# Nanobody variants against a Brucella nuclear transport factor 2 family protein

Target, a nuclear transport factor 2 family protein from Brucella: MNVETFLQADRLRHDAFIAGDTDVLNRLMADECLYIHTTGNIDRKDELINKIASRALIYHAIENSVDHAILYENNTAIIAGRLRMSLERTGIPAAVHIRYCCAWKHDTTGPQMISWQSTPLAAS

Starting nanobody (numbered sequentially, as is the target): QVQLQESGGGLVQAGGSLRLSCAASGSTIRNNFPGWYRQAPGKQREFVAISMEGQTNPAGSVKGRFTISRDNAKNTVYLQMNSLEPEDTAVYYCNVLTPRSNYWGQGTQVTVSA

Folding the sequences together gives this model.
Amino acid sequence: MNVETFLQADRLRHDAFIAGDTDVLNRLMADECLYIHTTGNIDRKDELINKIASRALIYHAIENSVDHAILYENNTAIIAGRLRMSLERTGIPAAVHIRYCCAWKHDTTGPQMISWQSTPLAAS
Amino acid sequence: QVQLQESGGGLVQAGGSLRLSCAASGSTIRNNFPGWYRQAPGKQREFVAISMEGQTNPAGSVKGRFTISRDNAKNTVYLQMNSLEPEDTAVYYCNVLTPRSNYWGQGTQVTVSA
């Protein structure tokens, strides 16, 4: 398989975040996923999906620029890039600009994200 | 400080149109996230639309009827509301998100009569 498979899955994940589509998120996130927010907080898969389902976390817009994509053994990818995002945390709107790194695996059920981490970019 | 002033609200018949404006001062909207929220009586404030440079995102409930736009030279964001229905009745708030803070206008009333 090629890196485009993982890049497409990541685009679908961003769209699912904006749509609040928890069915798609359940398919695209591995059960073992560690989602590290720019605040340093870690959500497990169920914790993150519950925040989206309850609307405690709402994504309104995501601009993504992929900087690097590295494929290993045809079944694992590391993607790094930059995001500008508009979101709400518990009803409070926020703007976020970050450098991210995420890892993906591909098994019999398709591509699944296994980690996400982000670092704030200075843009004051 | 960013200051936001909404205008263009009012009373309109169902099926009609209104254009809201929000003039910003104290900071530019170009590199920030101007948008609109609304609050109907007895309801939580809800997202209507946001503008990012190069793209826009309306809420699903208003997609196809409402269009957000901006004029960076006038430092102004607009909400064109078409095919208005009574359930669109609300106070509409301009919002600008910056990396430092989250700024709100005072709101403008939109009332849609049957």
């Amino acid at each position: 398989m090629n890196v485009e498979t993982f890049l497409q899955a990541d685009r679908l994940r961003h769209d699912a975040f904006i749509a609040g589509d928890t069915d798609v998120l359940n398919r695209l996130m591995a059960d073992e996923c560690l989602y590290i927010h720019t605040t340093g907080n870690i959500d497990r898969k169920d914790e993150l999906i519950n925040k989206i389902a309850s609307r405690a976390l709402i994504y309104h817009a995501i601009e993504n620029s992929v900087d690097h994509a590295i494929l290993y053994e045809n079944n694992t990818a590391i993607i790094a890039g930059r995001l500008r995002m508009s979101l709400e945390r518990t009803g409070i709107p926020a703007a976020v600009h970050i450098r991210y790194c995420c890892a993906w695996k591909h098994d019999t059920t398709g591509p699944q994200m296994i980690s996400w981490q982000s670092t704030p970019l200075a843009a004051s | 400080q960013v200051q936001l002033q909404e205008s263009g609200g009012g009373l309109v018949q169902a099926g009609g149109s209104l254009r809201l404006s929000c003039a910003a001062s104290g900071s530019t909207i170009r590199n920030n996230f101007p948008g609109w929220y609304r609050q109907a009586p007895g309801k939580q404030r809800e997202f209507v639309a946001i503008s990012m440079e190069g793209q826009t995102n309306p809420a699903g409930s208003v997609k196809g009827r409402f269009t957000i736009s901006r004029d960076n030279a006038k430092n102004t964001v607009y909400l064109q509301m078409n095919s208005l229905e009574p359930e669109d009745t609300a106070v509409y708030y301009c919002n600008v998100l910056t990396p430092r803070s989250n700024y709100w206008g005072q709101g403008t009333q939109v009332t849609v009569s049957a």

All structures here are computed, and every effect on binding is predicted from them rather than measured.

## Variant 1

Binder Glu53 to Arg and Asn95 to Arg — predicted effect: unfavorable for binding. In the starting design, our first reference, Glu53 in CDR2 only grazes target Glu63, and Asn95 in CDR3 makes no lasting contact. The two long cations yield no reliable model of the complex, so the cause stays unclear. The reference is kept.

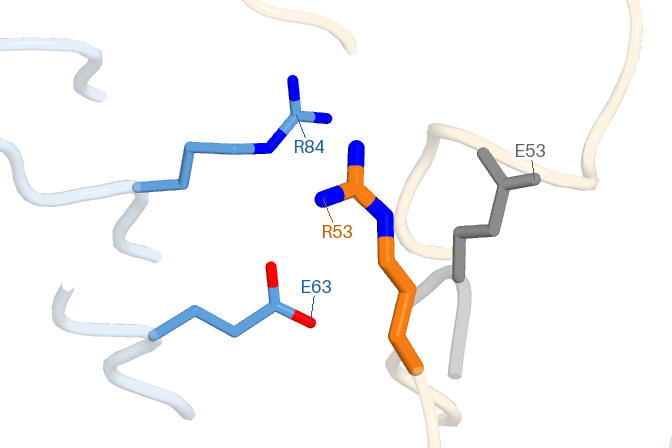
Glu53 to Arg near target Glu63 and Arg84, with the old side chain gray, the new one orange and target residues blue. Each close-up shows one of several predicted models, with close polar atoms joined by dashes; the text follows the consensus of the predictions, so the two can differ.

## Variant 2

Mutating Phe33 to Ile and Asn102 to Lys likely disfavors complex formation. In CDR1, Phe33 lies against target Arg84, Met85, Ser86 and Ala95, while Asn102 in CDR3 hydrogen-bonds to the backbone of target Pro93. The variant cannot be placed with confidence. Losing either the broad ring or the amide could be responsible, and neither mutation is kept.

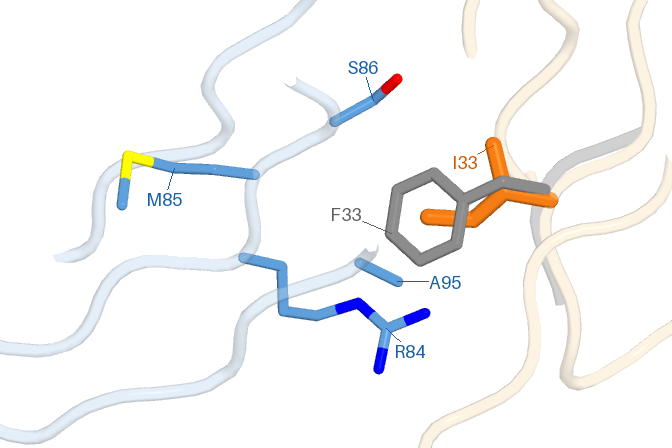
Phe33 to Ile, laid onto the earlier design's pose, with target Arg84, Met85, Ser86 and Ala95.

## Variant 3

Modeling suggests that, upon mutation of Glu53 to Thr and Asn102 to Gln, the binder gains substantial affinity. Where Glu53 hardly reached target Glu63, Thr53 hydrogen-bonds to it through backbone and side chain. The backbones of binder Gly54 and Gln55 bond to the same glutamate, and binder Met52 picks up target Met85. Gln102 gives up the bond to target Pro93 and only brushes it and Ile92.

Removing an acid from beside another acid plausibly lets CDR2 settle in, though the two mutations are not tested separately. This variant becomes the reference.

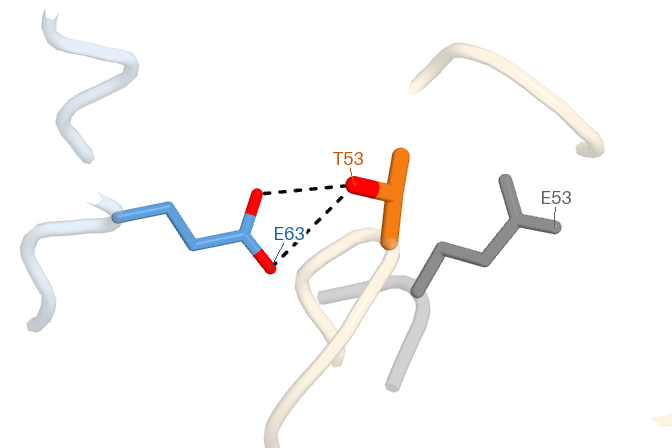
Glu53 to Thr beside target Glu63.

## Variant 4

With Phe33 to Tyr and Ile50 to Val in place, the binder is predicted to match the reference. Tyr33 keeps the ring's contacts with target Arg84 and Ala95 and adds Met85. In CDR2, Val50 rests on target Ser86 as Ile50 does. These conservative mutations seem to preserve the fit without improving it, and the reference stays.

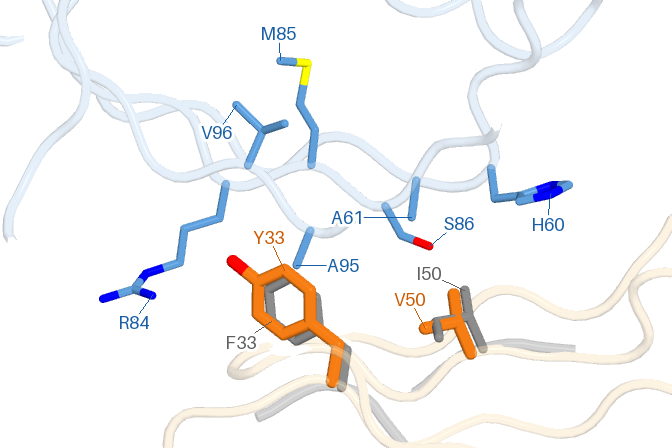
Phe33 to Tyr and Ile50 to Val, with target residues including Arg84, Met85, Ser86 and Ala95.

## Variant 5

For Phe33 to Gln, Ile50 to Trp and Gly54 to Lys, predicted affinity sinks far below the reference. No dependable pose emerges. The mutations remove the ring from target Arg84 and Ala95, add bulk where Ile50 meets target Ser86, and replace a flexible glycine whose backbone bonds to target Glu63. Any of these could upset the fit, and all are dropped.

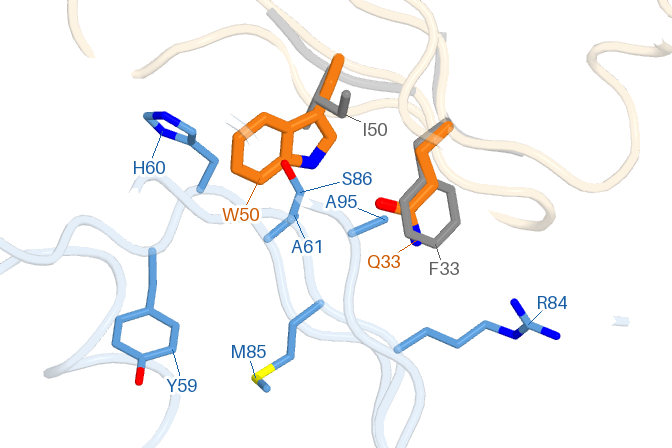
Ile50 to Trp and Phe33 to Gln, laid onto the earlier design's pose, near target His60, Ala61, Arg84 and Ser86.

## Variant 6

Met52 to Arg and Thr98 to Met — predicted effect: strongly unfavorable for binding. Binder Met52 nestles among target Ala61, Glu63, Arg84 and Met85, whereas Thr98 in CDR3 just skims target Ala95. The variant's placement is uncertain. Arginine may be a poor substitute for a neutral chain next to target Arg84, but Met98 could also contribute. The reference stands.

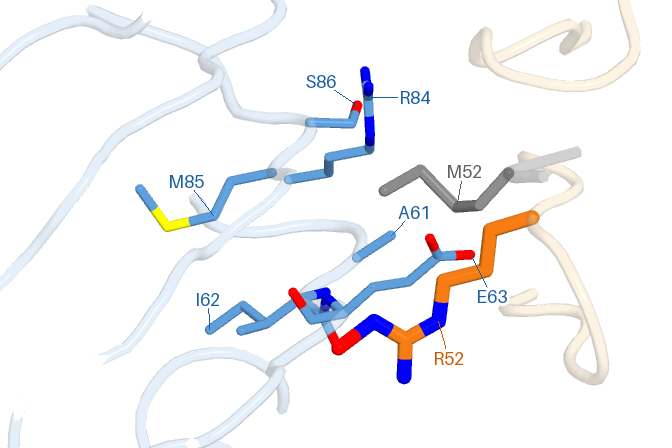
Met52 to Arg among target Ala61, Glu63, Arg84 and Met85.

## Variant 7

Mutating Gln55 to Lys and Pro99 to Gly likely disfavors complex formation. Binder Gln55 hydrogen-bonds to the backbone of target Ile62 and, through its own backbone, to Glu63. Lys55 only grazes them, forming no salt bridge. In CDR3, Gly99 trades proline's contact with target Ala123 for a faint one with Ala95. These losses probably explain the decline in this setting, and the reference is unchanged.

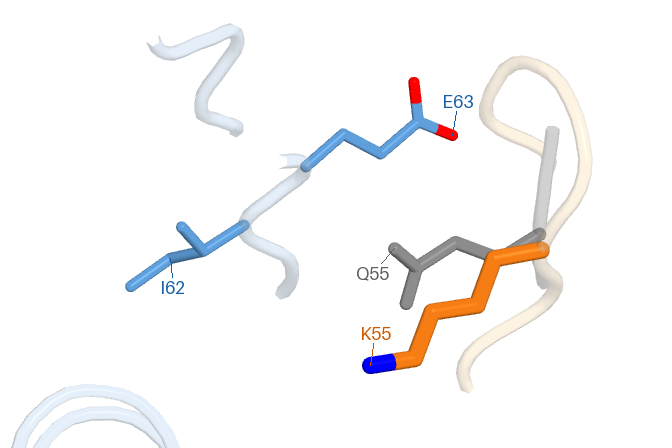
Gln55 to Lys beside target Ile62 and Glu63.

## Variant 8

Modeling suggests that, upon mutation of Phe33 to Gln and Met52 to Tyr, the binder loses much of its affinity. Both original side chains lean on target Arg84, and the variant has no trustworthy pose without them. A rigid ring at 52 apparently cannot make up for a polar chain at 33, and may do harm itself. Both mutations are discarded.

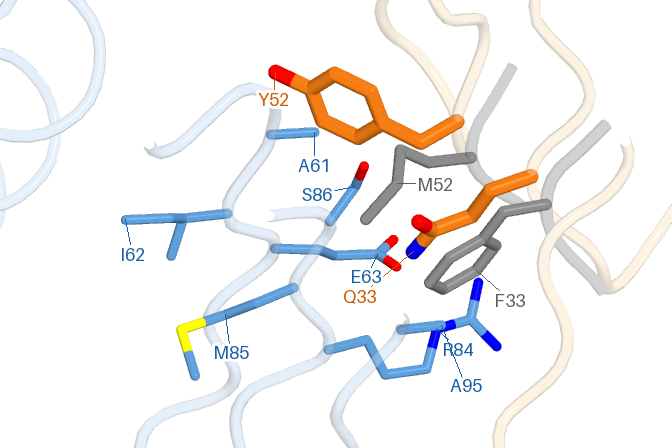
Met52 to Tyr and Phe33 to Gln, with target residues including Ala61, Glu63, Arg84 and Ala95.

## Variant 9

With Thr53 to Asn and Pro99 to Leu in place, the binder is expected to perform about as well as the reference. Asn53 keeps a side-chain hydrogen bond to target Glu63 and touches Arg84, but binder residues 53 to 55 lose their backbone bonds to that glutamate. Gln55 also releases target Ile62. Leu99 reaches beyond target Ala123 to Ala95, Val96 and His97. Added packing may offset the lost bonds, and the reference remains.

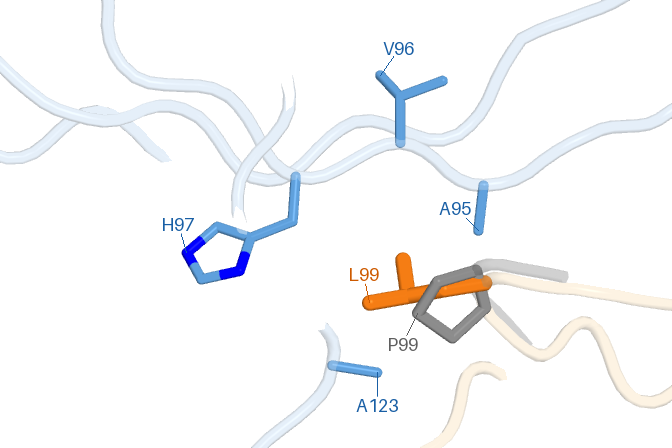
Pro99 to Leu against target Ala95, Val96, His97 and Ala123.

## Variant 10

The Phe33 to Trp, Met52 to Ile and Thr53 to Val variant has a computed affinity far below the reference. It finds no convincing pose. Trp enlarges the ring on target Arg84, Ile stiffens the chain lying across target Ala61 and Met85, and Val lacks the hydroxyl that bonds to target Glu63. Their individual effects cannot be separated, and none is kept.

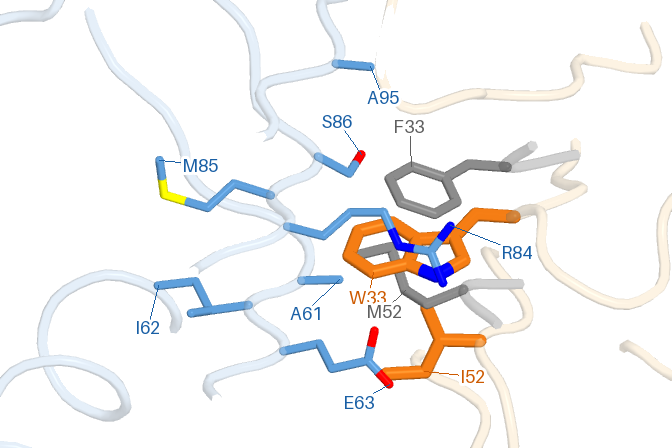
Phe33 to Trp and Met52 to Ile near target Ala61, Glu63, Arg84, Met85 and Ala95.

## Variant 11

Met52 to Pro, Gly54 to Ala and Leu97 to Phe — predicted effect: strongly unfavorable for binding. Again the complex is poorly defined. Proline and alanine may restrict the CDR2 backbone that grips target Glu63. In CDR3, phenylalanine may crowd the spot where Leu97 meets target Pro93, Ala94 and Ala95. The reference holds.

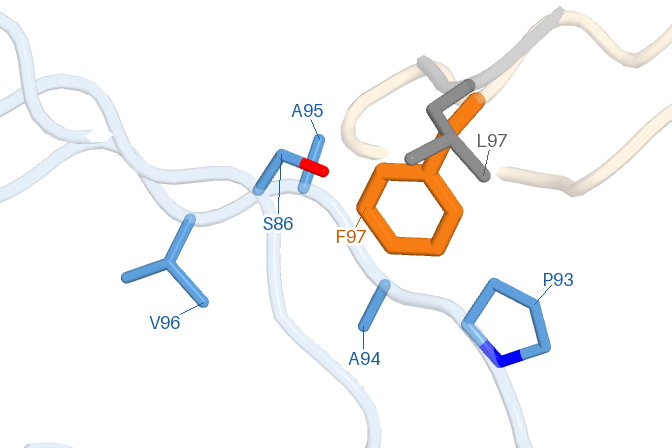
Leu97 to Phe, laid onto the earlier design's pose, near target Ser86, Pro93, Ala94 and Ala95.

## Variant 12

Mutating Thr53 to Ile and Thr98 to Ser likely leaves complex formation about the same. Ile53 cannot make threonine's side-chain bond, but keeps the backbone bond to target Glu63 and rests against Arg84. Ser98 stays marginal at target Ala95. Binder Gln102 gains a bond to the target Pro93 backbone, while binder Leu97 and Pro99 lose some packing. The hydroxyl at 53 thus seems dispensable here. The reference is retained.

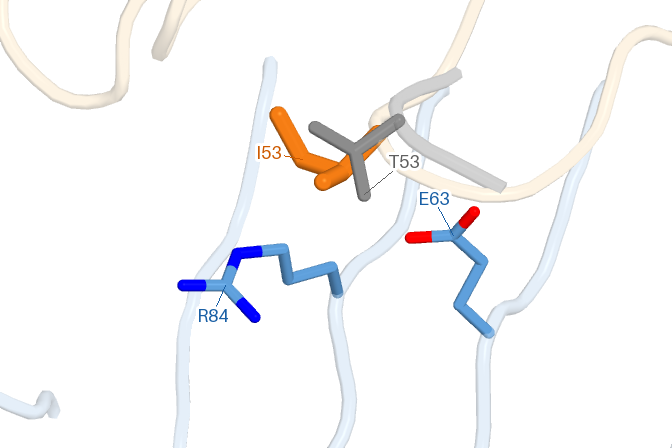
Thr53 to Ile beside target Glu63 and Arg84.

## Variant 13

Modeling suggests that, upon mutation of Leu97 to Gln, Pro99 to Gly and Arg100 to Asn, the binder gains affinity. Leu97 offered only nonpolar contact with target Pro93 to Ala95, whereas Gln97 hydrogen-bonds to target Ser86 and still touches Ala95. Arg100 had no stable partner, but Asn100 lies against target His97 and bonds to the backbones of His97 and Leu121. Gly99 leaves target Ala123 and makes only light contact.

Binder Phe33 shifts from target Ala95 toward Ala61 and Glu63, and binder Met52 lets go of target Arg84 and Met85. The amides seem suited to the exposed polar groups here, and glycine may help them reach, though no mutation is isolated. This is the new reference.

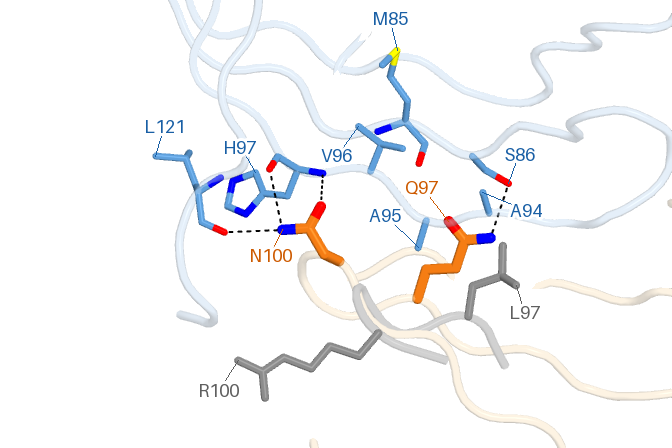
Leu97 to Gln and Arg100 to Asn, with target residues including Ser86, Ala95, His97 and Leu121.

## Variant 14

With Thr98 to Ile and Ser101 to Asp in place, the binder is predicted to underperform the reference. Position 98 makes no steady contact either way, and Asp101 loses serine's slight touch on target Ala95. Binder Phe33 comes away from target Ala61 and Glu63, although CDR2 gains some contacts. An indirect effect through CDR3 is possible, but the contacts give no clear cause. Neither mutation is kept.

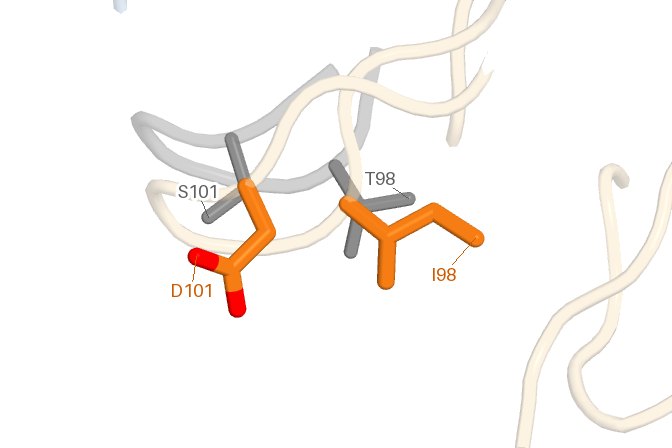
Ser101 to Asp and Thr98 to Ile, with the old binder laid onto the new pose and no target residue close enough to draw.

## Variant 15

For Asn31 to His and Thr53 to Leu, predicted affinity falls below the reference. In CDR1, His31 preserves the backbone hydrogen bond to target Arg84. Leu53 keeps the backbone bond to target Glu63 but replaces the side-chain bond with packing. Since Ile53 was tolerated earlier, the missing hydroxyl is an incomplete explanation, and leucine's shape or His31 may matter. The reference stays.

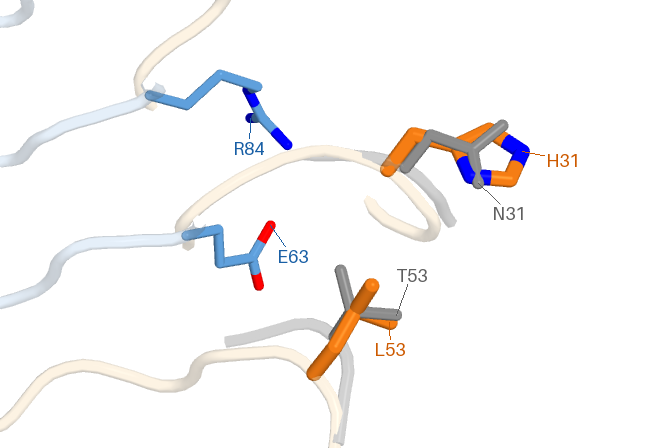
Thr53 to Leu and Asn31 to His near target Glu63 and Arg84.

## Variant 16

Asn31 to Tyr, Asn100 to Lys and Ser101 to Asp — predicted effect: strongly unfavorable for binding. No reliable pose is found. Lysine is unlikely to reproduce the short amide's bonds to the backbones of target His97 and Leu121. However, Tyr31 also alters a residue bonded to target Arg84, and Asp101 has already appeared in one setback. All three are dropped.

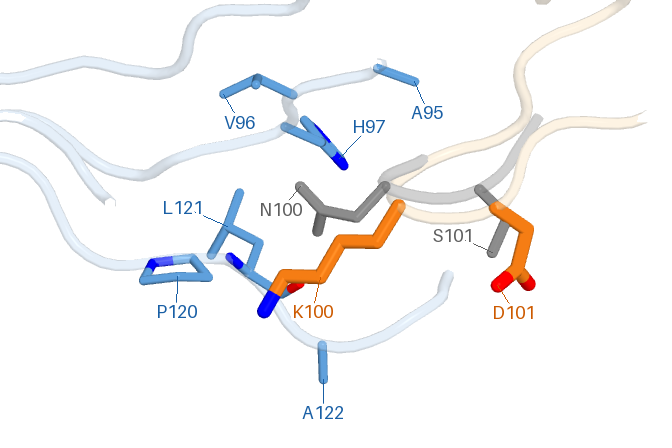
Asn100 to Lys and Ser101 to Asp, laid onto the earlier design's pose, near target Ala95, His97 and Leu121.

## Variant 17

Mutating Pro34 to Val and Gln55 to Lys likely favors complex formation. Neither position holds a steady target contact before or after. Unlike in variant 7, Gln55 has no bonds to lose, which may be why lysine is now acceptable.

The gains lie elsewhere: binder Phe33 reaches target Ser86, binder Gln97 bonds to the target Met85 backbone, and binder Gln102 meets target Ala95. Replacing the CDR1 proline may let neighboring Phe33 adjust, but this is untested alone. The variant becomes the reference.

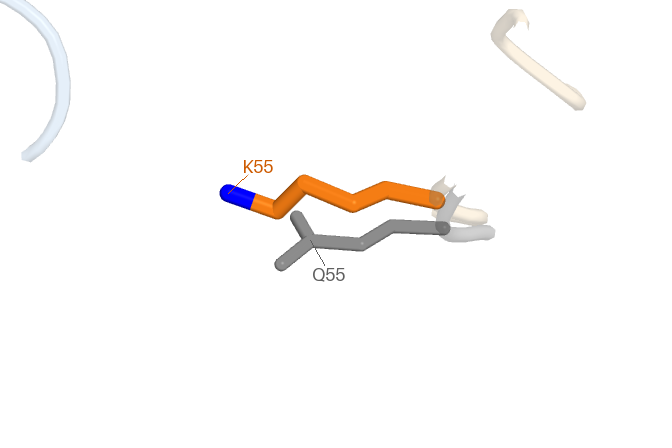
Gln55 to Lys, with no target residue close enough to draw.

## Variant 18

Modeling suggests that, upon mutation of Pro58 to Tyr and Thr98 to Ile, the binder retains about the same affinity. Neither CDR2 position 58 nor CDR3 position 98 engages the target in either form, so the larger side chains seem to add nothing. This hints that Asp101 was the greater problem in variant 14, though the background differs. The reference is unchanged.

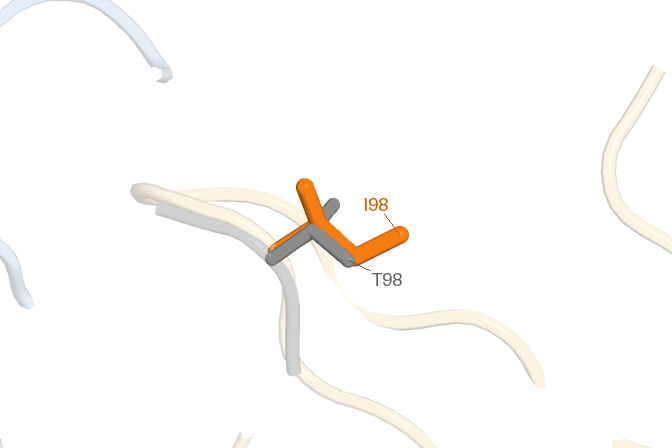
Thr98 to Ile, with no target residue near enough to show.

## Variant 19

With Phe33 to Ile and Gly54 to Arg in place, the binder is expected to underperform the reference. Phe33 spans target Ala61, Glu63, Arg84, Met85 and Ser86, while the smaller Ile33 misses Glu63 and Ser86. Arg54 loses glycine's light touch on target Glu63 and forms no salt bridge. Binder Gln102 also slips off target Ala95. Reduced coverage plausibly contributes, and the reference is kept.

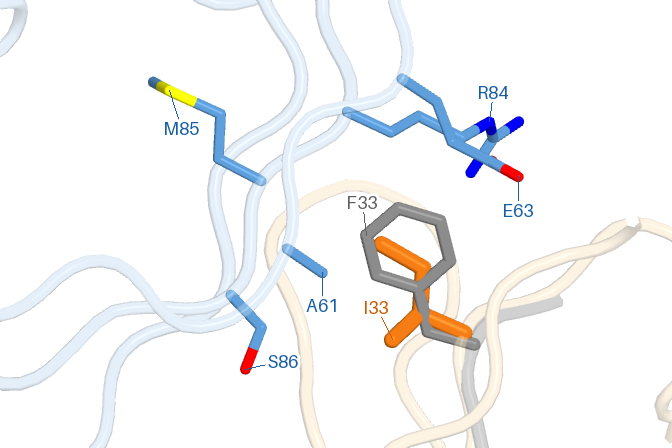
Phe33 to Ile against target Ala61, Glu63, Arg84, Met85 and Ser86.

## The best design and what the target favors

Variant 17 is the best overall, with a confidently modeled interface and far better predicted binding than the start. It carries Pro34 to Val, Glu53 to Thr, Gln55 to Lys, Leu97 to Gln, Pro99 to Gly, Arg100 to Asn and Asn102 to Gln.

Final sequence: QVQLQESGGGLVQAGGSLRLSCAASGSTIRNNFVGWYRQAPGKQREFVAISMTGKTNPAGSVKGRFTISRDNAKNTVYLQMNSLEPEDTAVYYCNVQTGNSQYWGQGTQVTVSA

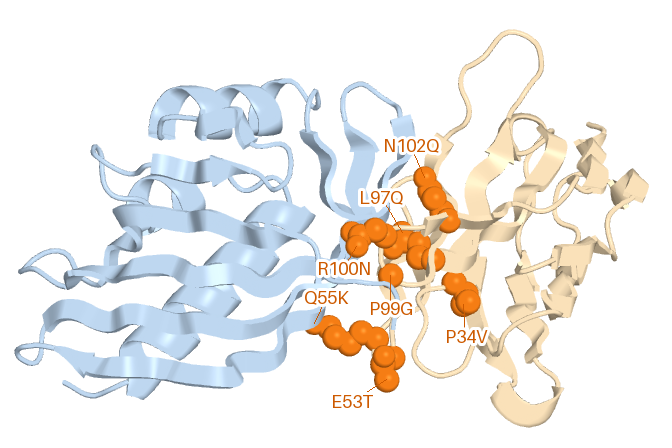
The final complex, with the target pale blue, the binder pale orange and side chains that differ from the start as orange spheres.

The predictions favor a binder that covers the target's strands with nonpolar side chains and meets their exposed polar groups with neutral hydrogen-bonding residues. Because mutations always come in combination, these preferences are inferred.

Over target Ala61, Glu63 and Arg84 to Ser86, the models favor an aromatic ring at binder position 33, Phe or possibly Tyr. Beside it belong a flexible Met52 and a modest aliphatic residue at 50. Target Glu63 suits a compact, uncharged residue at 53 that bonds through its backbone, with Thr adding a side-chain bond and Asn or Ile appearing tolerable.

In CDR3, the predictions favor amides: Gln97 for target Met85 and Ser86, Asn100 for the backbones of target His97 and Leu121, and Gln102 along target Pro93 to Ala95. Binder Asn31 and Asn57 bond to target Arg84 and His60, respectively. From the framework, Phe47 covers target His60, while Tyr37 and Trp104 rest on target Pro93.

The models argue against an acid at binder position 53, a nonaromatic residue or Trp at 33, Trp at 50, Asp at 101, and replacing Met52 or Gly54. Cations introduced near target Glu63 yield no modeled salt bridge, and extra bulk at binder positions 58 and 98 brings no predicted benefit.